# A minibinder for a Lautropia mirabilis DUF541 protein

The target was the DUF541 domain-containing protein from Lautropia mirabilis.

Target sequence: MALYNAFPLNMANAASRPANQPRQGSGLRNTTRLLAGLLTAGSASAWAAGPSVDLEASVSQQFPNDQMRVQLVKESRGHTIETLNAQVIEAINQALEKARTAPTVKAYANGINTHQEWNKNGEPDGWEVRGSLVLEGTDTAAVAHLAGQLASTLQLDGVTYQLSTARRHAEENNLIQQAADAFRARAHATATAFGYKSYEIKQFRLDSNHRSDSDSIGAYAVLASRSIESDRQRPSVPGEGGDTTITLTVRGTIELR

Starting binder: MNLTYKQKLMLRLYKEFLKAPKKKFPKQITDEVVEELIEEFIEELLKNDSDIVPIDKLILEKN

In silico complex, binder last:
């Protein structure tokens, strides 16, 4: 029997499932099928189907990181919040203007936070305002150079590596076939374990997650790019970016047949 | 059609699921049938803001 007996496709939505009863007592269902109740079952196919099973299957692969990310901060302390906010905002805006000189580097403000400070007697003692700027790009030399230039007015807060969005999307597409194969293998094993020959996928969803495991090794590259004398030769750290793990998970419901 | 990136990835996965039944039953699952299935799937993607898309028409048999 063809796997897709629900032709035309619209009639498949009308519950064209075979009259496979839940197994009880076992042997009598085979006799019922031999009696060719197919014509009657076709008319009454809105009744019991085989069991539904929820499943998931995942595939994972690691990819080398291709994008450098630098976080820089501006902090101001004092007693007048309006003045502190203005100082931080001005420093961030000036840094964003400077970042326009590096067209391969994406630069954006990443928030402003205000924290009240207290003296040793538990009394209010002014405020700290902290603004954040992020630089990122696959041209890691350009990112490091710009970060070094900005380090005269902002403070380096962190350097990480990650998988660029373009690369992540490409690799997710490359993994789709493996994810489909993994789900089909799991569904097939499940159908076989319950004594069925086939299954129908009733619904599915796809989740994509990624996790970078890089360390902040790139801070050396940024420090080498600062106002340290530029004619000093510094060794590059091979393989400093680490990896990102991409995991595709297919979750779905199958109906056993 | 204005599918988001996630919806395009879902459609790509659905197309992968269709390959096995099309190979198994090429006379019943013609290219025209596959096109109709894809159009219905796209309509479900666009109709729902959900990550879950029902599929009532895919039966996979093992040989």
């Amino acid at each position: 029997m063809a796997l897709y007996n629900a032709f035309p496709l619209n009639m498949a939505n009308a519950a064209s499932r075979p009259a496979n009863q839940p197994r009880q007592g076992s042997g009598l269902r085979n006799t019922t099928r031999l009696l060719a109740g197919l014509l009657t079952a076709g008319s009454a196919s809105a009744w019991a189907a085989g069991p539904s099973v929820d499943l998931e299957a995942s595939v994972s692969q690691q990819f080398p990181n291709d994008q450098m990310r630098v976080q820089l901060v501006k902090e101001s302390r004092g007693h007048t919040i309006e003045t502190l906010n203005a100082q931080v905002i001005e420093a961030i805006n000036q840094a964003l203007e400077k970042a326009r000189t590096a067209p391969t580097v994406k630069a954006y403000a990443n928030g402003i936070n205000t924290h009240q400070e207290w003296n040793k007697n538990g009394e209010p003692d002014g405020w700290e305002v902290r603004g954040s700027l992020v630089l990122e790009g696959t041209d890691t030399a350009a990112v490091a150079h710009l970060a070094g230039q900005l380090a005269s007015t902002l403070q380096l807060d962190g350097v990480t590596y990650q998988l660029s969005t373009a690369r992540r999307h490409a690799e997710e597409n490359n993994l789709i076939q493996q994810a489909a194969d993994a789900f089909r293998a799991r569904a097939h094993a499940t159908a076989t374990a319950f004594g069925y020959k086939s299954y129908e996928i009733k619904q599915f969803r796809l989740d994509s997650n990624h996790r970078s495991d890089s360390d902040s090794i790139g801070a050396y590259a940024v420090l080498a790019s600062r106002s340290i004398e530029s004619d000093r030769q510094r060794p590059s750290v091979p393989g400093e970016g680490g990896d990102t793990t991409i995991t595709l998970t297919v979750r779905g419901t199958i109906e056993l047949r | 059609m204005n599918l988001t990136y996630k919806q395009k990835l879902m459609l790509r996965l659905y197309k992968e699921f269709l390959k096995a039944p099309k190979k198994k039953f090429p006379k019943q699952i013609t290219d025209e049938v596959v096109e109709e299935l894809i159009e219905e799937f796209i309509e479900e993607l666009l109709k729902n803001d959900s990550d879950i898309v029902p599929i009532d028409k895919l039966i996979l048999e093992k040989n």

All structures and binding changes here were predicted by a model, not measured.

## The binder's first helix and loops

The first design swapped binder alanine 20 to phenylalanine, valine 53 to glycine, isoleucine 55 to leucine and lysine 62 to arginine. Predicted binding was greatly reduced from the starting baseline. Binder Val53 and Ile55 had made backbone hydrogen bonds with target Phe204 and Lys202, whereas the variant could not be placed reliably. A flexible glycine may have loosened that pairing.

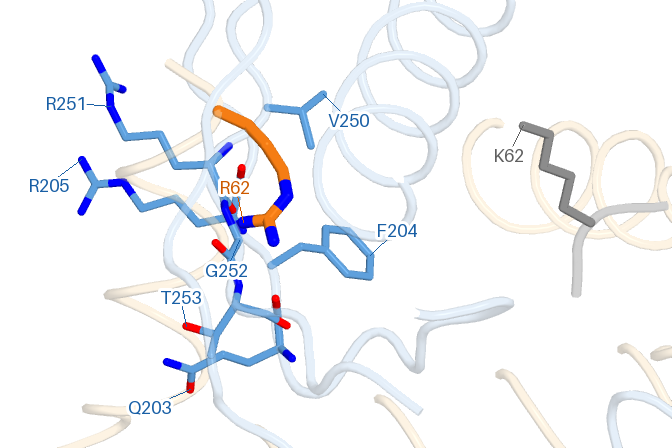
Lysine 62 to arginine overlaid on the earlier pose, with the old side chain gray, the new one orange and target residues, including Phe204 and Arg205, blue. Dashes in these pictures mark polar contacts in a single prediction; the description keeps to bonds found in a majority of the models.

Swapping tyrosine 5 to lysine and lysine 57 to phenylalanine sent computed binding sharply down. Binder Tyr5 had packed against and hydrogen-bonded to target His169 and Glu172, while binder Lys57 had touched target Leu9 and Asn13. No dependable complex emerged, possibly because lysine could not replace the ring.

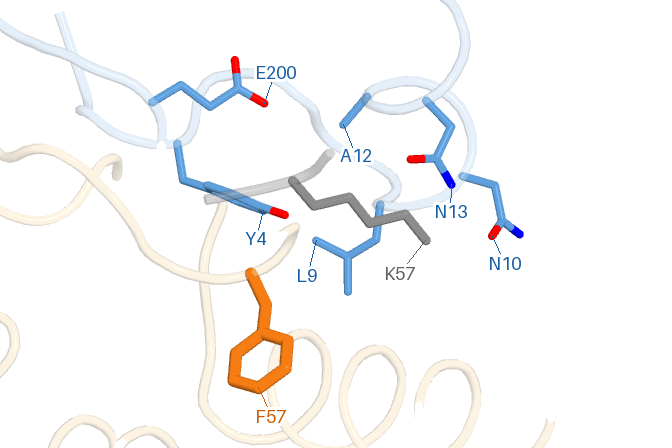
Lysine 57 to phenylalanine on the earlier pose, with target Leu9, Asn13 and Glu200.

The next design combined glutamate 16 to isoleucine, glutamate 40 to phenylalanine, phenylalanine 41 to glutamine and isoleucine 59 to phenylalanine. It was expected to be a much weaker binder. Position 16 kept its contacts, but the binder shifted, and its Gln41 and Met10 no longer reached target Phe204. Losing hydrophobic cover there was one plausible cost.

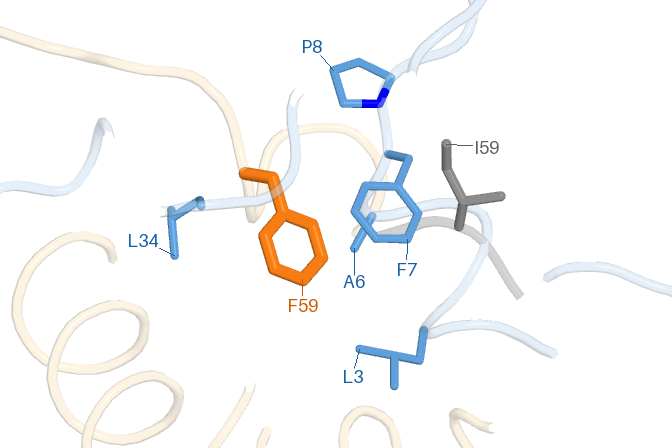
Isoleucine 59 to phenylalanine in the new pose, with target Phe7, Pro8 and Leu34.

With tyrosine 5 to glutamate, phenylalanine 17 to leucine, lysine 57 to leucine and leucine 58 to serine, predicted binding fell steeply. The binder sat differently. Its Glu5 lost target Glu172, perhaps through charge repulsion, its Leu17 lost target Phe183 and Arg184, and its Ser58 lacked the backbone bond to target Ile201.

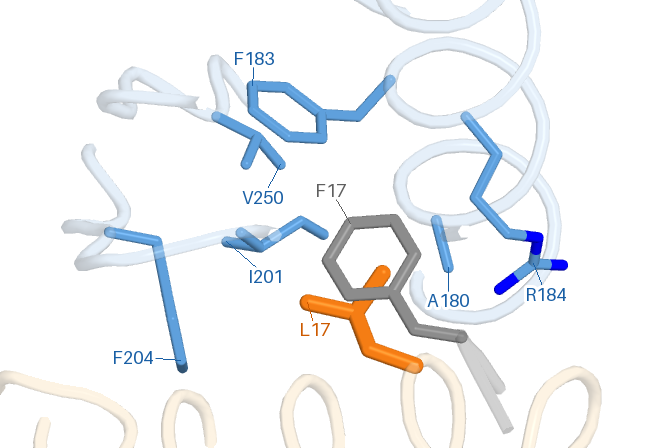
Phenylalanine 17 to leucine, with target Ala180, Phe183, Arg184 and Phe204.

Computed binding went down after swapping glutamate 16 to asparagine and aspartate 51 to alanine. Binder Asn16 hydrogen-bonded to target Gln177 and Arg184, and position 51 stayed marginal. However, the shifted binder lost packing from its Met10, Phe17 and Ile55, which may have outweighed the polar gains.

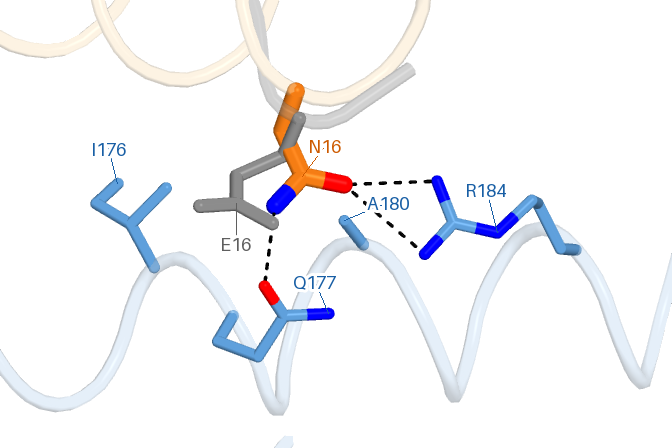
Glutamate 16 to asparagine, with target Gln177, Ala180 and Arg184.

A design with tyrosine 5 to asparagine and arginine 12 to lysine was expected to bind far more weakly, leaving the start as the baseline. Its placement was uncertain. Lysine preserved the charge of binder Arg12, which had rested on target Ile176, so removing the tyrosine ring seemed the likelier cause.

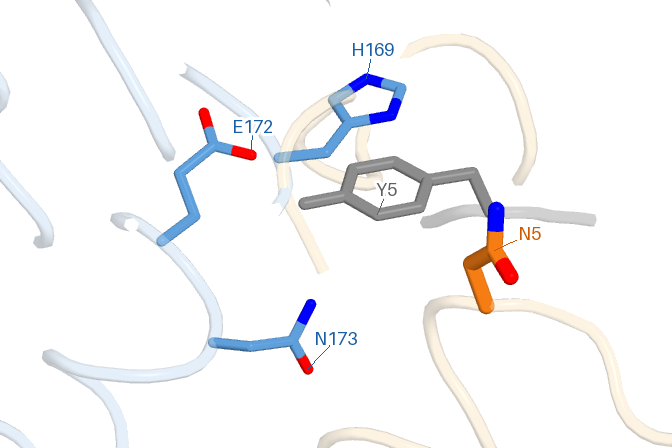
Tyrosine 5 to asparagine on the earlier pose, with target His169, Glu172 and Asn173.

## Along the target's strand

Arginine 12 to lysine, isoleucine 52 to tyrosine, isoleucine 55 to valine and asparagine 63 to alanine came together. Predicted binding was improved, and this design became the baseline. Binder Tyr52 kept target Gln203 and Arg205 and added Phe204 and Arg251, consistent with a broad ring suiting aromatic and arginine neighbours. Binder Lys12 added target Asn173, binder Val55 retained its backbone bond, and binder Ala63 formed one with target Lys197. In the shifted pose, binder Asp51 also made a salt bridge with target Arg205. No single swap could be credited.

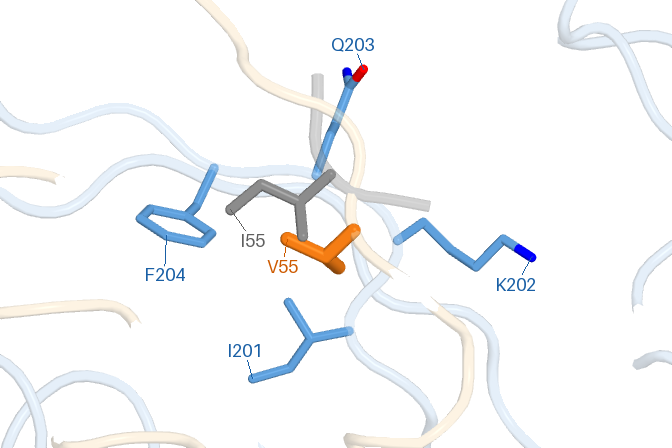
Isoleucine 55 to valine, with target Ile201, Lys202, Gln203 and Phe204.

Adding leucine 60 to tyrosine and glutamate 61 to alanine raised computed binding, and both swaps entered the baseline. Binder Tyr60 took over from Glu61 the backbone bond to target Tyr199 and the packing against target Arg184, and also reached target Ile201. Binder Leu58 regained its backbone bond to that isoleucine. This rearranged pairing apparently outweighed losing the salt bridge from binder Glu61 and the backbone bond from binder Ala63.

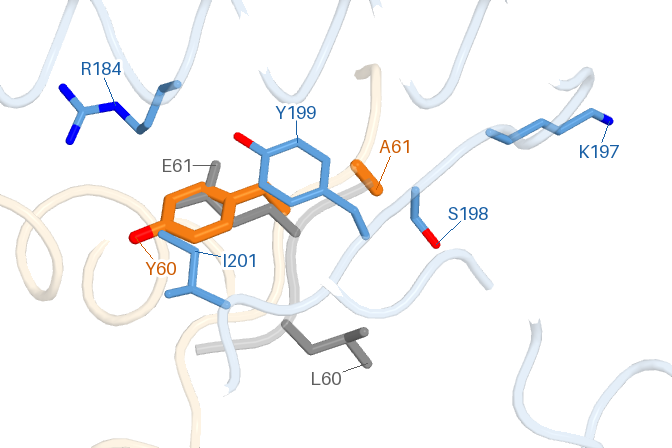
Leucine 60 to tyrosine and glutamate 61 to alanine in the new pose, with target Arg184, Tyr199 and Ile201.

Against that baseline, phenylalanine 41 to isoleucine with alanine 61 to methionine greatly reduced predicted binding. Binder Met61 only grazed the target, as alanine had. Binder Ile41 lost target Phe204, and binder Leu58 stopped packing against target Ile201. Isoleucine was perhaps too short to stand in for the ring.

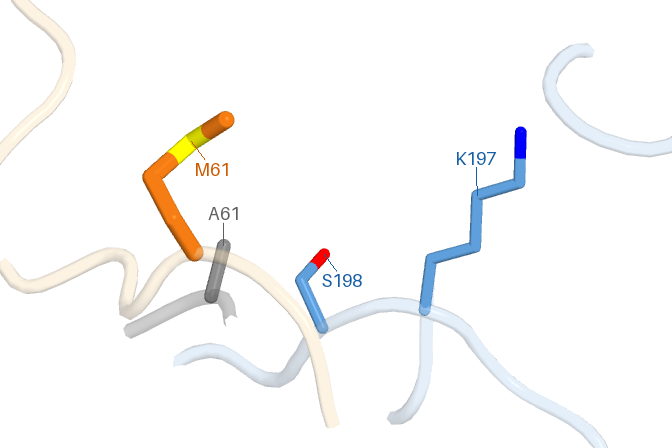
Alanine 61 to methionine, with target Lys197 and Ser198.

Swapping valine 53 to phenylalanine and lysine 62 to leucine was expected to give a far weaker binder. Binder Phe53 gained packing against target Phe204 while binder Phe41 lost it, suggesting competition for space. Binder Leu62 also gave up lysine's contact with target His188 and its backbone bond to target Lys197.

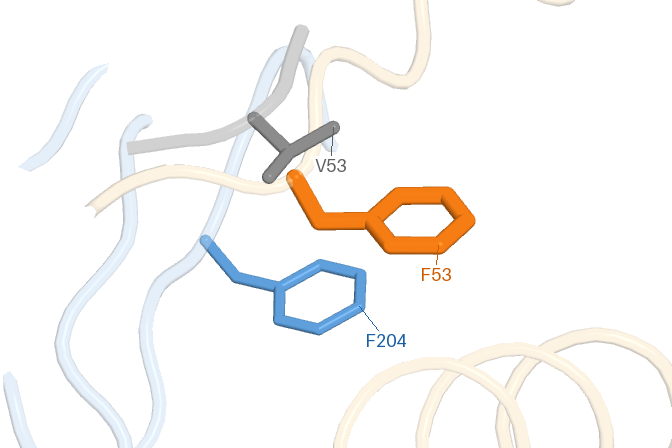
Valine 53 to phenylalanine, with target Phe204.

## Around target Phe204 and the neighbouring helix

Computed binding dropped sharply with tyrosine 5 to leucine and tyrosine 52 to phenylalanine. No trustworthy pose remained. Leucine had no hydroxyl to offer target His169 or Glu172, but its effect could not be separated from removing the hydroxyl of binder Tyr52, which had lain against target Arg205 and Arg251.

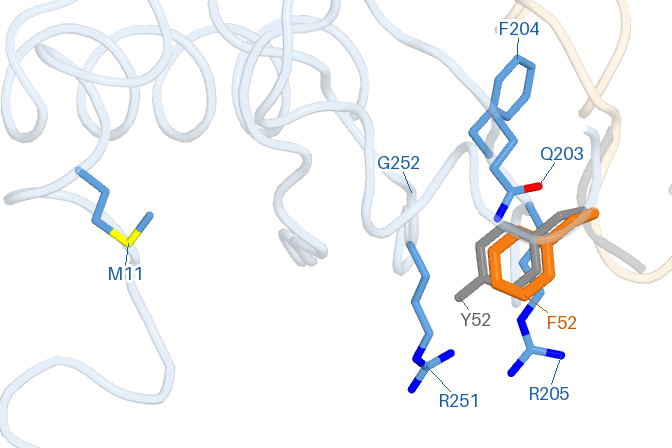
Tyrosine 52 to phenylalanine, with target Phe204, Arg205 and Arg251.

Tyrosine 14 to threonine with isoleucine 59 to asparagine left predicted binding much reduced. Binder Tyr14 had touched target Phe204, and binder Ile59 had touched target Glu200. The variant had no reliable placement, perhaps because threonine lacked the reach or asparagine suited a strand poorly.

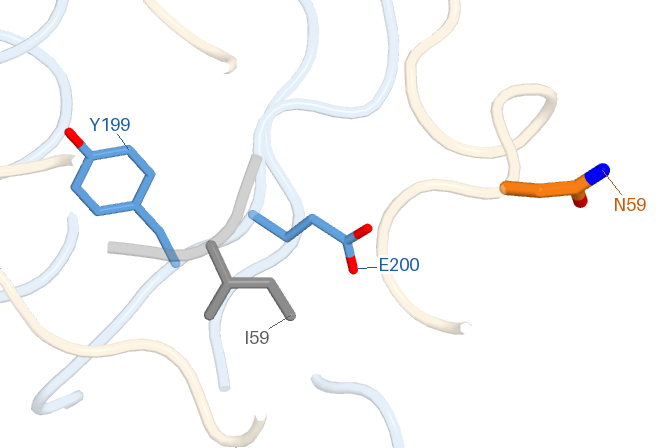
Isoleucine 59 to asparagine on the earlier pose, with target Tyr199 and Glu200.

The design carrying glutamate 16 to arginine and phenylalanine 17 to leucine was expected to be a weaker binder. Binder Arg16 gained a salt bridge to target Asp181, but binder Leu17 missed target Phe183 and Val250. The charge pair apparently did not make up for a less filled hydrophobic pocket.

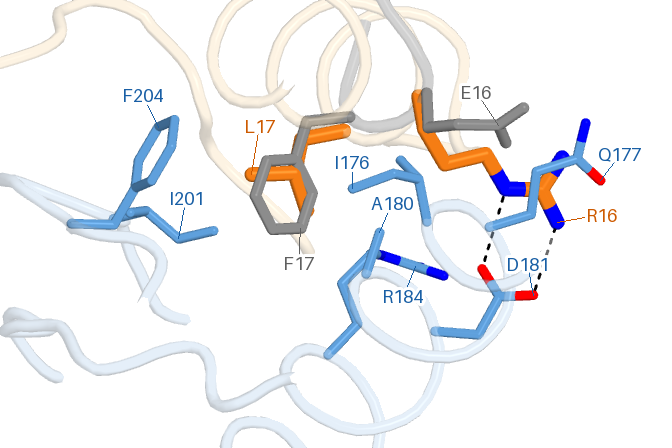
Glutamate 16 to arginine and phenylalanine 17 to leucine, with target Asp181, Arg184 and Phe204.

After leucine 13 to valine and isoleucine 59 to leucine, computed binding went down. Binder Leu59 still met target Glu200, while binder Val13 lost target Ala180 and Val250. Valine's shorter reach and lower preference for helices may both have mattered.

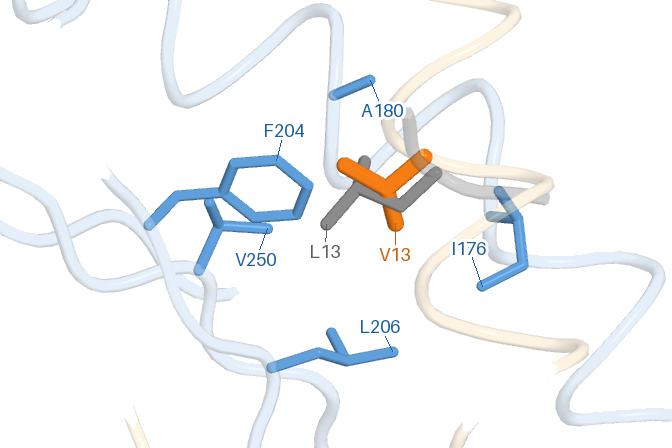
Leucine 13 to valine, with target Ile176, Ala180, Leu206 and Val250.

Serine 50 to threonine and valine 55 to leucine together greatly reduced predicted binding. Their own contacts did not explain it, since position 50 stayed off the target and position 55 kept its partners. The binder shifted, however, and its Tyr52 lost target Phe204 and Arg251 while its Val53 lost a backbone bond. Leucine may have displaced the loop.

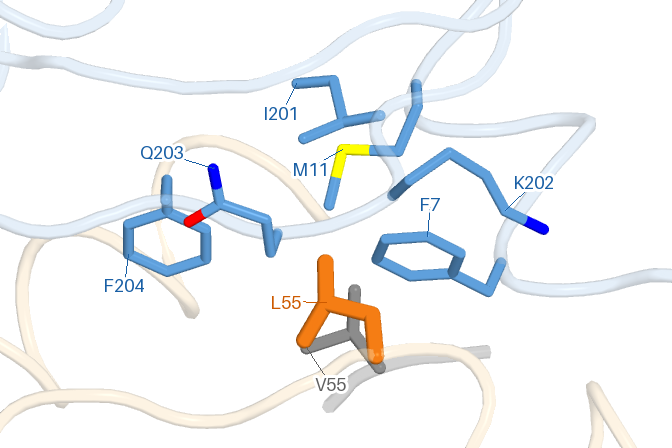
Valine 55 to leucine in the new pose, with target Ile201, Lys202 and Phe204.

With phenylalanine 17 to alanine and alanine 61 to glycine, computed binding fell far below the baseline. No credible complex was found. A methyl group probably could not fill the pocket lined by target Phe183, Ile201 and Phe204, and glycine may have loosened the binder's strand.

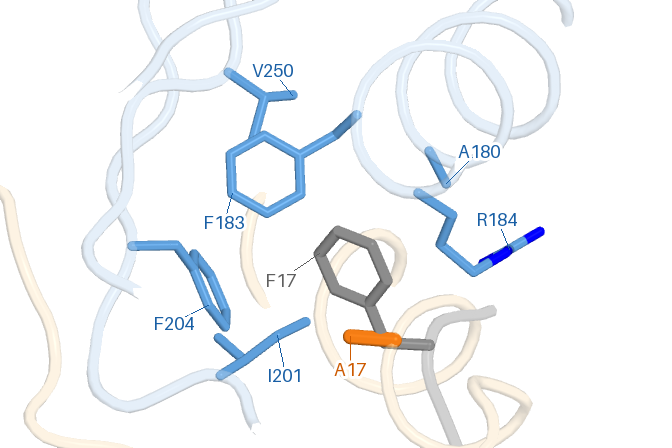
Phenylalanine 17 to alanine, with target Phe183, Ile201, Phe204 and Val250.

## The whole interface

The best design carried arginine 12 to lysine, isoleucine 52 to tyrosine, isoleucine 55 to valine, leucine 60 to tyrosine, glutamate 61 to alanine and asparagine 63 to alanine. It was expected to be a much stronger binder than the start, and its interface was modelled with confidence.

Final binder: MNLTYKQKLMLKLYKEFLKAPKKKFPKQITDEVVEELIEEFIEELLKNDSDYVPVDKLIYAKA

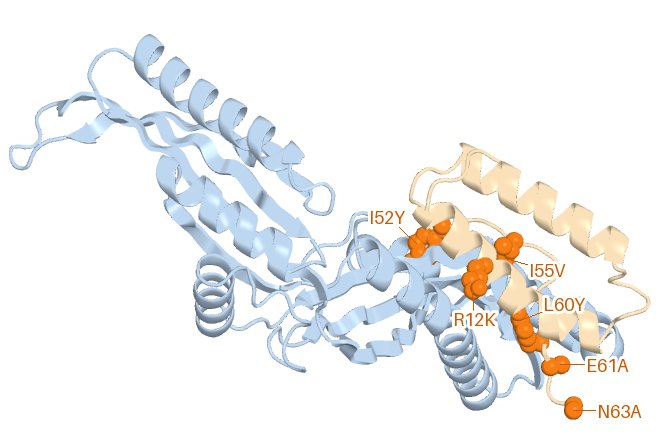
The final complex, with the target pale blue, the binder pale orange and side chains that differ from the start as orange spheres.

The predictions favored a binder helix with large hydrophobic side chains, notably Leu13 and Phe17, filling the space between the target's helix and strands. They also favored binder Tyr5 hydrogen-bonding to target His169 and Glu172, and the rings of binder Tyr14, Phe41 and Tyr52 surrounding target Phe204. Along the target's strand, the preferred binder paired its backbone at positions 53, 55, 58, 60 and 62, with compact valines at 53 and 55, tyrosine at 60 and lysine at 62.

Since swaps always came in groups, these individual preferences remained inferences. The predictions argued against shrinking the hydrophobic anchors, replacing binder Tyr5, placing glycine or phenylalanine at 53 or leucine at 55, and trading packing for new polar contacts.